# Side-chain replacements in a minibinder against a Halorubellus HAD family hydrolase

The target is a HAD family hydrolase from Halorubellus.

Target sequence: MHATSPDAVLFDLDLTLCETTQDRSEVLSGTFDRVGVDQYCGVADLAAVAPQVPEVSSDHEFFVVLFELAAERVDGVDPDGVPVDDLALAHDDLVDHSQVRFRDGAEAALEAARDHGPVALVTNGGRETQTTKLEALGIADAFDATVFCDPSAGMPPKPDPKPIRTAVDALDVDPAATLHVGDSKASDVAGAHAAGARSAWVPYEAASDDGDHDPHHTFDAPDGVRDVL

Starting minibinder sequence: DDDDDDDDDDDDKRRQQALDFLRELAEPFPAAVKASDSSDDDDDDDRFENRLYELFYRFLQQLKYFVAYRQQRRKR

Predicted starting complex, target first:
Amino acid sequence: MHATSPDAVLFDLDLTLCETTQDRSEVLSGTFDRVGVDQYCGVADLAAVAPQVPEVSSDHEFFVVLFELAAERVDGVDPDGVPVDDLALAHDDLVDHSQVRFRDGAEAALEAARDHGPVALVTNGGRETQTTKLEALGIADAFDATVFCDPSAGMPPKPDPKPIRTAVDALDVDPAATLHVGDSKASDVAGAHAAGARSAWVPYEAASDDGDHDPHHTFDAPDGVRDVL
Amino acid sequence: DDDDDDDDDDDDKRRQQALDFLRELAEPFPAAVKASDSSDDDDDDDRFENRLYELFYRFLQQLKYFVAYRQQRRKR
């Protein structure tokens, strides 16, 4: 049995409403070119080592360790000789968070949700980075509340219920009458349910499934939310 | 208030839940990456790499949460 129409809608940002227009492999090859290092890893190689990264306190440190771990897996590369700090700095400089576009169906979803009731953004990204994306998309003022991840100020990332609960409180709505829309079962669906809210799962790629969480709704694209408003 | 967070068992459960999330998020990646390499569709490769990068950032935020949470607990 489906629940009644929600009073409020919460959106994730990355891979839910928007996506980068930068080619990730080109950012990576540009990183190596800028430092003058023969490229020894691709995006998939970085992904393969990411679970091994220990606790880190910054984006810079994370990519330093990623490049170091990737180098350790390549025959003929001496990890101690790789300028991983320079690679991480070049990578950070080349990533441009303003190069974003709406995901198909995202604008329609946002407009329909705003016409229906209160709307909030709940993102695991930080304020500066996500504000850059929102401004580039022209939707910085589209939300009645916006919740950013800030672990050092006590705002953990999803699936911790606090970000979604904070948005629900700011909108002054019942969590049970709130629909959280996102692309990740492990983050968005799990976080919504932990907060007592409903979930709409909108996977970014058709074959992706990142957990055993059971969403209330599944749509191929964000504008599927119109079916339940 | 920090007093609401004095229960060591609850802190251990939150930390273990975050570790489980990191493992869950990362576990299917190597197999999925190999499968996508056989695709001829360039749009599929771009979307897959966008997802991999987003998982980097999601993973990173969880790791930063561990550090920040632990440092706040030690200062008490």

All structures are computed, and each outcome comes from comparing predicted interfaces, not from measurement.

## Round 1: R47E

R47E greatly reduces predicted binding, so the starting design remains the incumbent. Arg47, in binder helix 2, lies against target Tyr204 and hydrogen-bonds to its backbone. The variant has no reliable modelled placement, but a shorter, negative side chain probably suits this spot beside target Glu205 poorly.

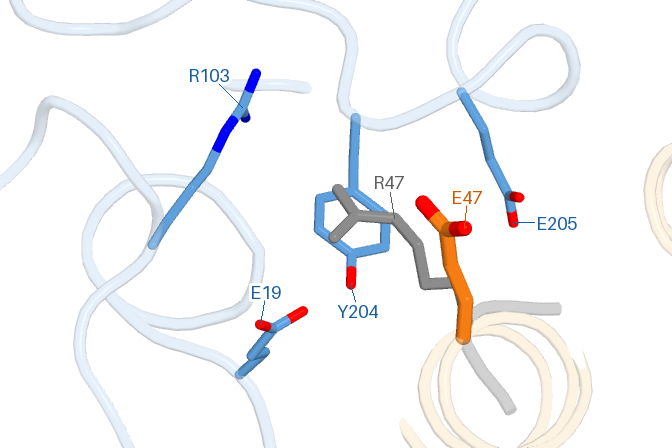
R47E near target Glu19, Tyr204 and Glu205, with the old side chain gray, the new one orange and target residues blue. In every panel, a dashed line is a polar contact in that particular model; only those that persist from model to model count as bonds in the text.

## Round 2: L52F/F56L

L52F/F56L gives a poorer predicted binder and is dropped. In binder helix 2, Phe52 keeps leucine's contact with target Ala47 but loses Val43. Binder Leu56 reaches only target Phe62, whereas phenylalanine also covers Leu46, Ala47 and Ala50. Thinner coverage of this hydrophobic patch may explain the loss, and either replacement could be responsible.

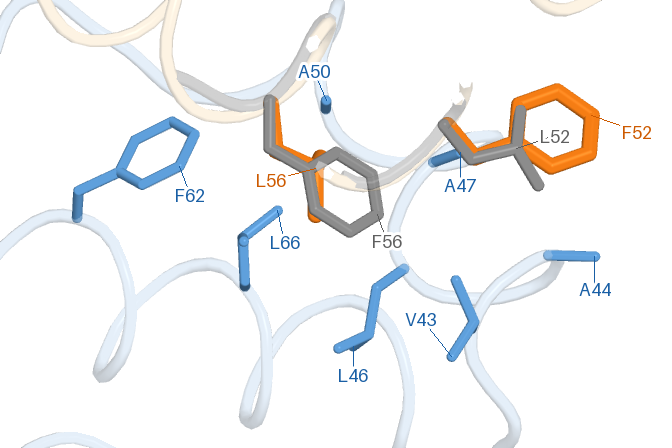
L52F/F56L beside target Val43, Leu46, Ala47, Ala50 and Phe62.

## Round 3: R47H/A68V

The R47H/A68V variant is expected to be a much weaker binder and is discarded. The incumbent's Arg47 meets target Tyr204, while its Ala68, further along helix 2, touches target Pro151. The variant's contacts are too uncertain to interpret. Losing arginine is a plausible cause, given round 1, but the bulkier valine may contribute.

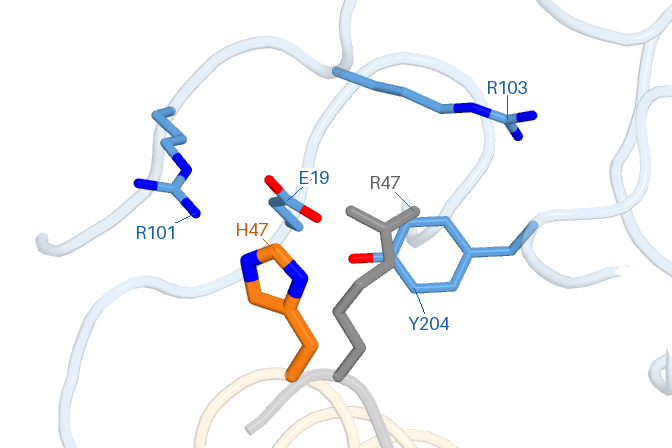
R47H near target Glu19, Arg103 and Tyr204.

## Round 4: F21V/E54K

With F21V/E54K, predicted binding falls sharply and the incumbent stays. Phe21 of binder helix 1 rests on target Pro159, Ala186 and Ser187, and Glu54 of helix 2 touches target Asp14 and Leu15. Lysine might seem a better partner for Asp14, while valine offers less packing surface than phenylalanine. The variant cannot be placed confidently, and the effects cannot be separated.

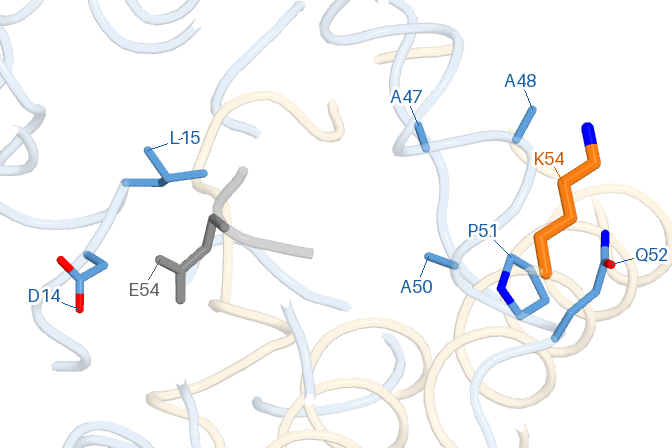
E54K, with the variant laid onto the incumbent's pose, shown with target residues including Asp14 and Leu15.

## Round 5: L60R

L60R yields a far poorer predicted binder and is rejected. Leu60 of binder helix 2 sits against target Asp59 and Phe62. Arginine could in principle pair with the aspartate, but no dependable pose emerges, suggesting that nonpolar contact with the aromatic ring matters more.

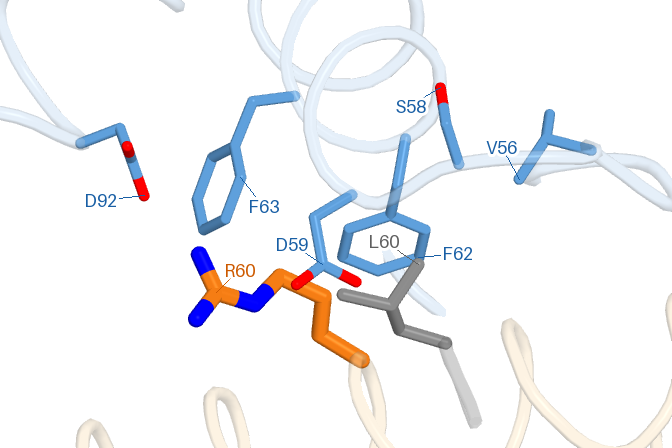
L60R among target Val56, Asp59, Phe62 and Phe63.

## Round 6: Q61N

Predicted binding is greatly reduced by Q61N, which is not kept. Gln61 of binder helix 2 hydrogen-bonds to the backbone of target Asn124 and touches Cys149 and Pro157. Asparagine carries the same amide on a chain one carbon shorter and may not reach, although the variant's uncertain placement leaves this unconfirmed.

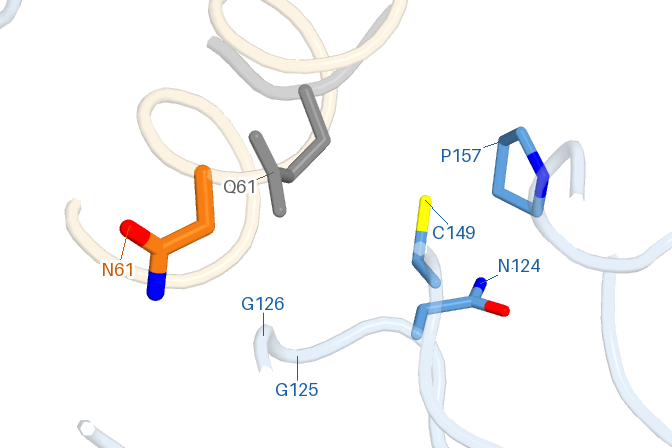
Q61N beside target Asn124, Cys149 and Pro157.

## Round 7: P28E/R51Y

P28E/R51Y improves predicted binding and becomes the incumbent. In binder helix 2, Arg51 forms salt bridges with target Asp183, Glu205 and Asp210; Tyr51 instead lies against target Tyr204 and Ala207. In binder helix 1, Glu28 touches target Asp210, where proline has no steady contact.

Binder Phe29 also gains target Ala50 and Pro51, and binder Arg47 pairs with target Glu205, while binder Arg58 loses its bridge to target Asp12. Aromatic packing may outweigh the lost charge pairs, but neither replacement is tested alone.

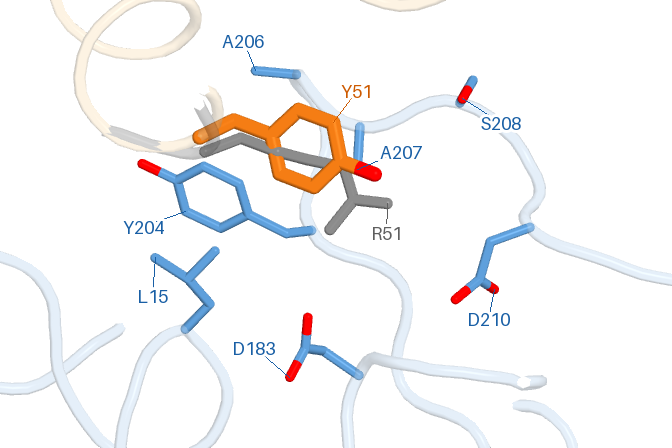
R51Y among target Asp183, Tyr204, Ala207 and Asp210.

## Round 8: R14N/L52W

R14N/L52W is expected to make a weaker binder and is set aside. Asn14 in binder helix 1 gives up arginine's salt bridge to target Asp160. Binder Trp52 only grazes target Val43, whereas leucine fits against both Val43 and Ala47. As in round 2, an aromatic residue at position 52 makes less contact, though the missing bridge could equally explain the outcome.

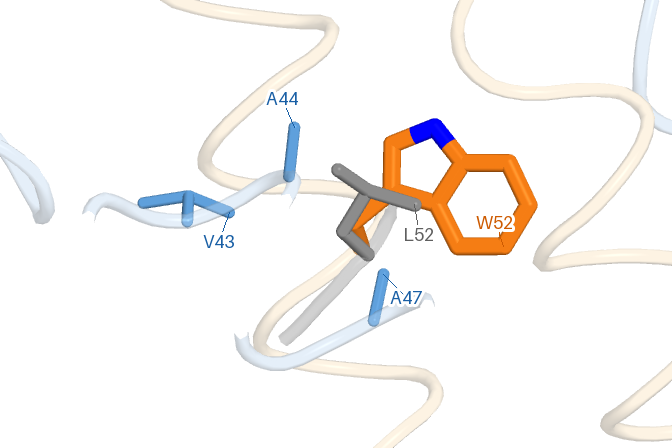
L52W beside target Val43, Ala44 and Ala47.

## Round 9: D46V

Predicted binding is essentially unchanged by D46V, and the incumbent is retained. Asp46 of binder helix 2 sits close to the like-charged target Asp23, and valine contacts that residue without the charge. Any repulsion here apparently costs little.

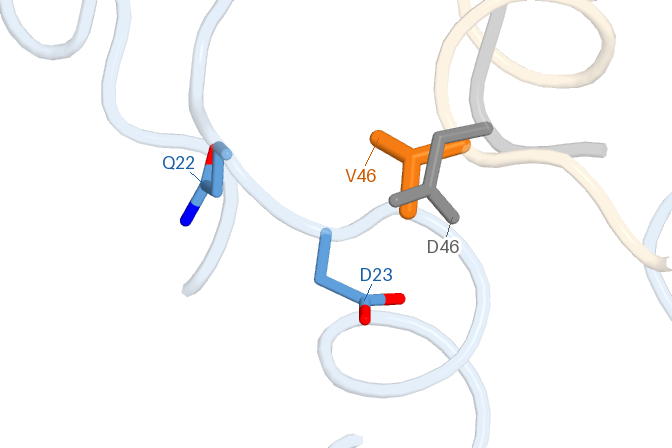
D46V beside target Gln22 and Asp23.

## Round 10: Y51T

Y51T reduces predicted binding, so tyrosine stays. Binder Tyr51 rests against target Tyr204 and Ala207, while threonine merely brushes Leu15 and Tyr204. The bridge from binder Arg14 to target Asp160 also disappears. This single replacement supports the inference that the ring supplies useful packing.

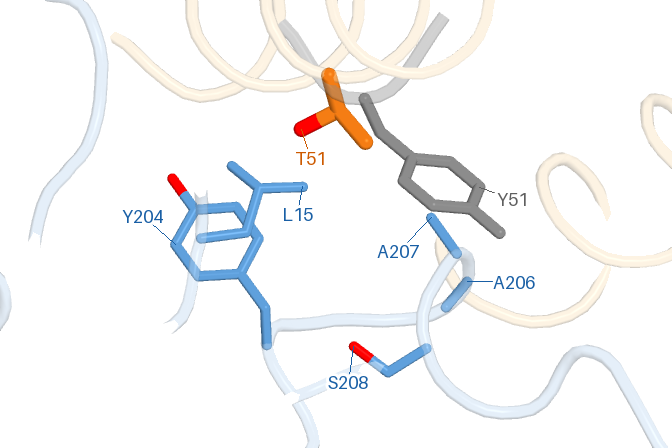
Y51T near target Leu15, Tyr204 and Ala207.

## Round 11: Q17Y/F56M

Q17Y/F56M produces a better predicted binder, and both replacements are carried forward. In binder helix 1, Gln17 scarcely reaches target Pro161, but tyrosine spreads over Asp160, Pro161 and Ala194. Binder Met56 retains target Leu46, Ala47, Ala50 and Phe62, though it loses Phe63 and Leu66. Its flexible chain seems to cover this patch better than leucine does in round 2. Binder Glu24 also gains a hydrogen bond to target His213. The improvement cannot be assigned to either replacement alone.

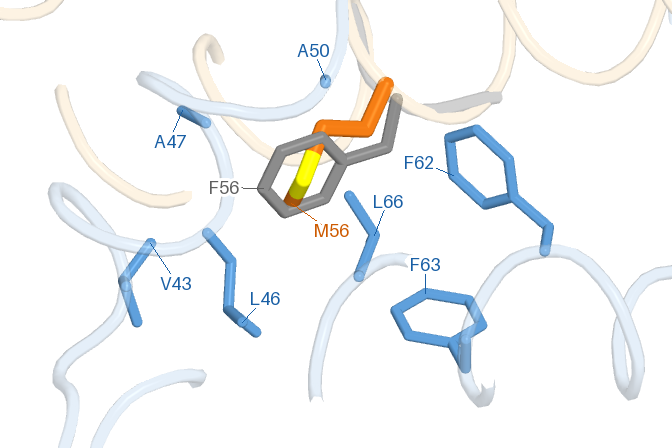
F56M among target Leu46, Ala47, Ala50, Phe62, Phe63 and Leu66.

## Round 12: E54D

The E54D variant is expected to be a weaker binder and is dropped. Binder Glu54 touches target Asp14 and Leu15, while aspartate keeps only Leu15. Binder Asn50 gains hydrogen bonds to the target backbone, but binder Glu24 loses its bond to target His213. Glutamate's reach may matter more than its proximity to a like charge.

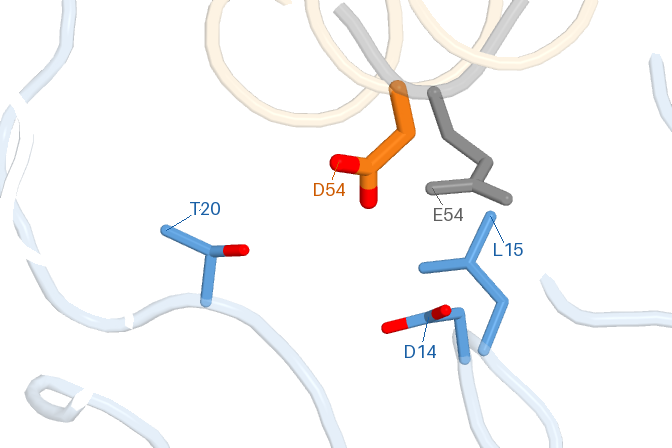
E54D beside target Asp14, Leu15 and Thr20.

## Round 13: R58Q/L60E

R58Q/L60E lowers predicted binding, leaving the incumbent in place. In binder helix 2, Gln58 trades arginine's salt bridge with target Asp183 for a hydrogen bond to target Asn124. Binder Glu60 still touches target Asp59 and Phe62 and adds a backbone hydrogen bond, but brings negative charge beside Asp59. Either change could hurt, and a penalty for charge at position 60 would agree with round 5.

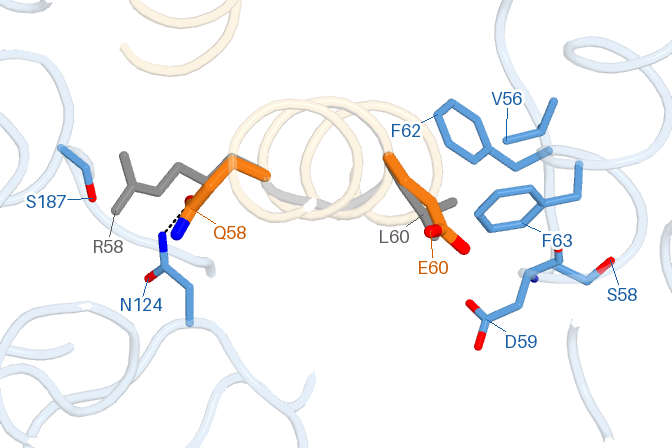
R58Q/L60E with target Asp59, Phe62 and Asn124.

## Round 14: Y17L/Q72Y

Y17L/Q72Y leaves predicted binding about the same and is not adopted. Binder Leu17 only skims target Pro159, Pro161 and Ala194, in place of tyrosine's fuller contact. Near the end of binder helix 2, Tyr72 loses glutamine's hydrogen bond to the backbone of target Ser152. The contacts do not explain why these losses are tolerated.

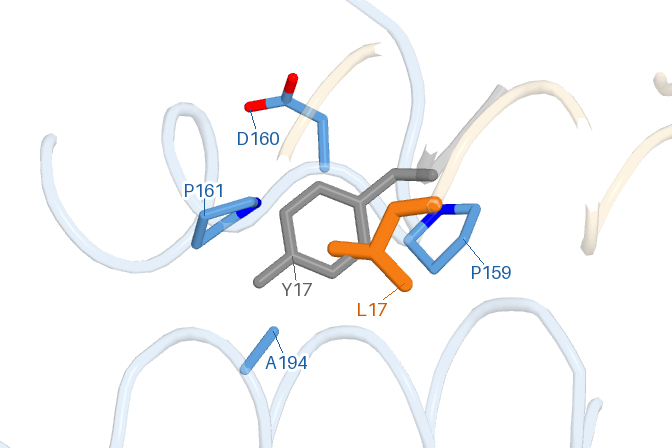
Y17L near target Pro159, Asp160, Pro161 and Ala194.

## Round 15: F66L

With F66L, the design is expected to be a stronger binder and becomes the incumbent. Phe66 of binder helix 2 leans on target Glu55, which leucine hardly reaches. Elsewhere, binder Arg14 no longer has its charge close to that of target Lys162. A large ring may be unhelpful beside the glutamate, but the contacts offer no clear explanation.

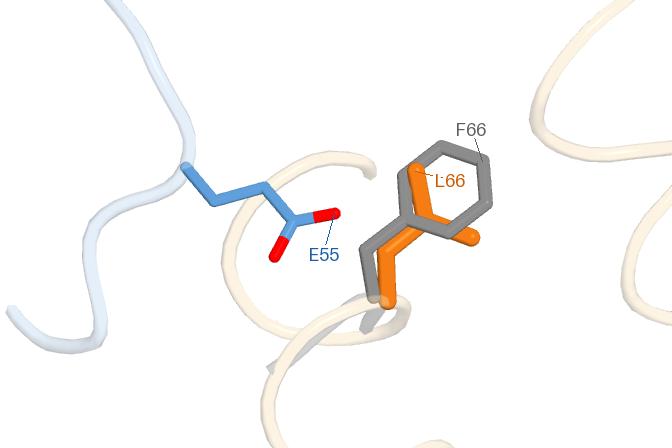
F66L beside target Glu55.

## Round 16: Y65F

Y65F makes no appreciable difference to predicted binding, so tyrosine remains. At this site in binder helix 2, both rings lie against target Pro151, Pro156 and Pro157, suggesting that the hydroxyl is dispensable.

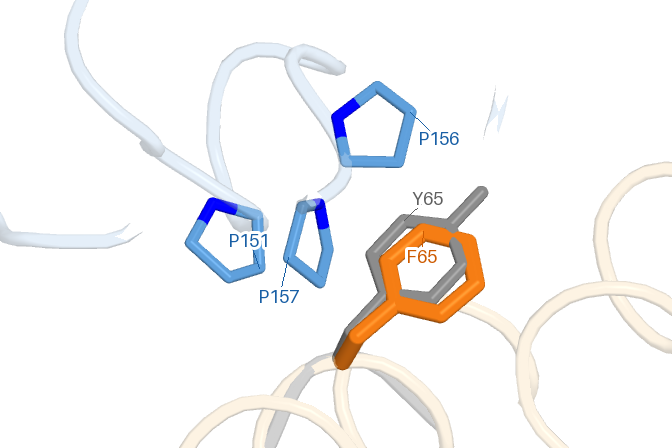
Y65F against target Pro151, Pro156 and Pro157.

## Final design and target preferences

The best design carries Q17Y/P28E/R51Y/F56M/F66L and is a far better predicted binder than the start, with a confidently modelled interface.

Final sequence: DDDDDDDDDDDDKRRQYALDFLRELAEEFPAAVKASDSSDDDDDDDRFENYLYELMYRFLQQLKYLVAYRQQRRKR

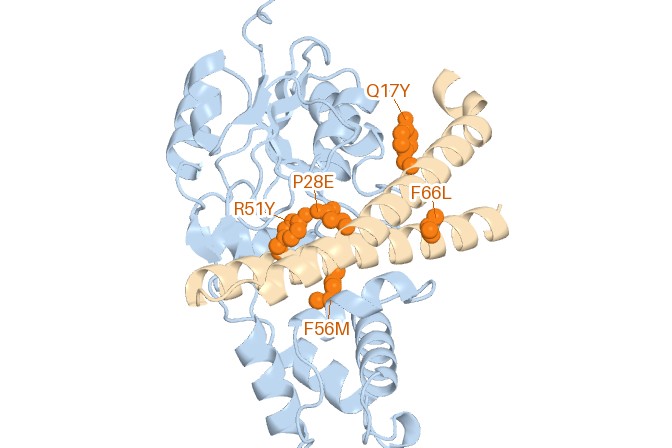
The final complex, with the target pale blue, the binder pale orange and side chains that differ from the start as orange spheres.

The predictions favor a binder whose helix 2 covers the target's hydrophobic patch around Val43, Ala47 and Phe62, here with Leu52, Met56 and Leu60. They favor tyrosine at binder position 51 against target Tyr204 and leucine over phenylalanine at 66, while either tyrosine or phenylalanine at 65 suits the target's prolines.

Long polar side chains are preferred at binder Arg47, near target Glu19 and Glu205, at Glu54, against target Asp14 and Leu15, and at Gln61, which reaches the backbone of target Asn124. Binder Arg14 and Arg58 pair with target aspartates, and binder Tyr17 and Phe21 add packing from helix 1. Evidence for these last four comes only from paired replacements, and position 17 appears to accept leucine.

The predictions disfavor charge at binder position 60, an acid at 47, and shortening to Thr51, Asp54 or Asn61. Less certainly, they argue against aromatic bulk at 52 and leucine at 56. Removing a like charge at 46 or 54 brings no predicted gain in the variants tried.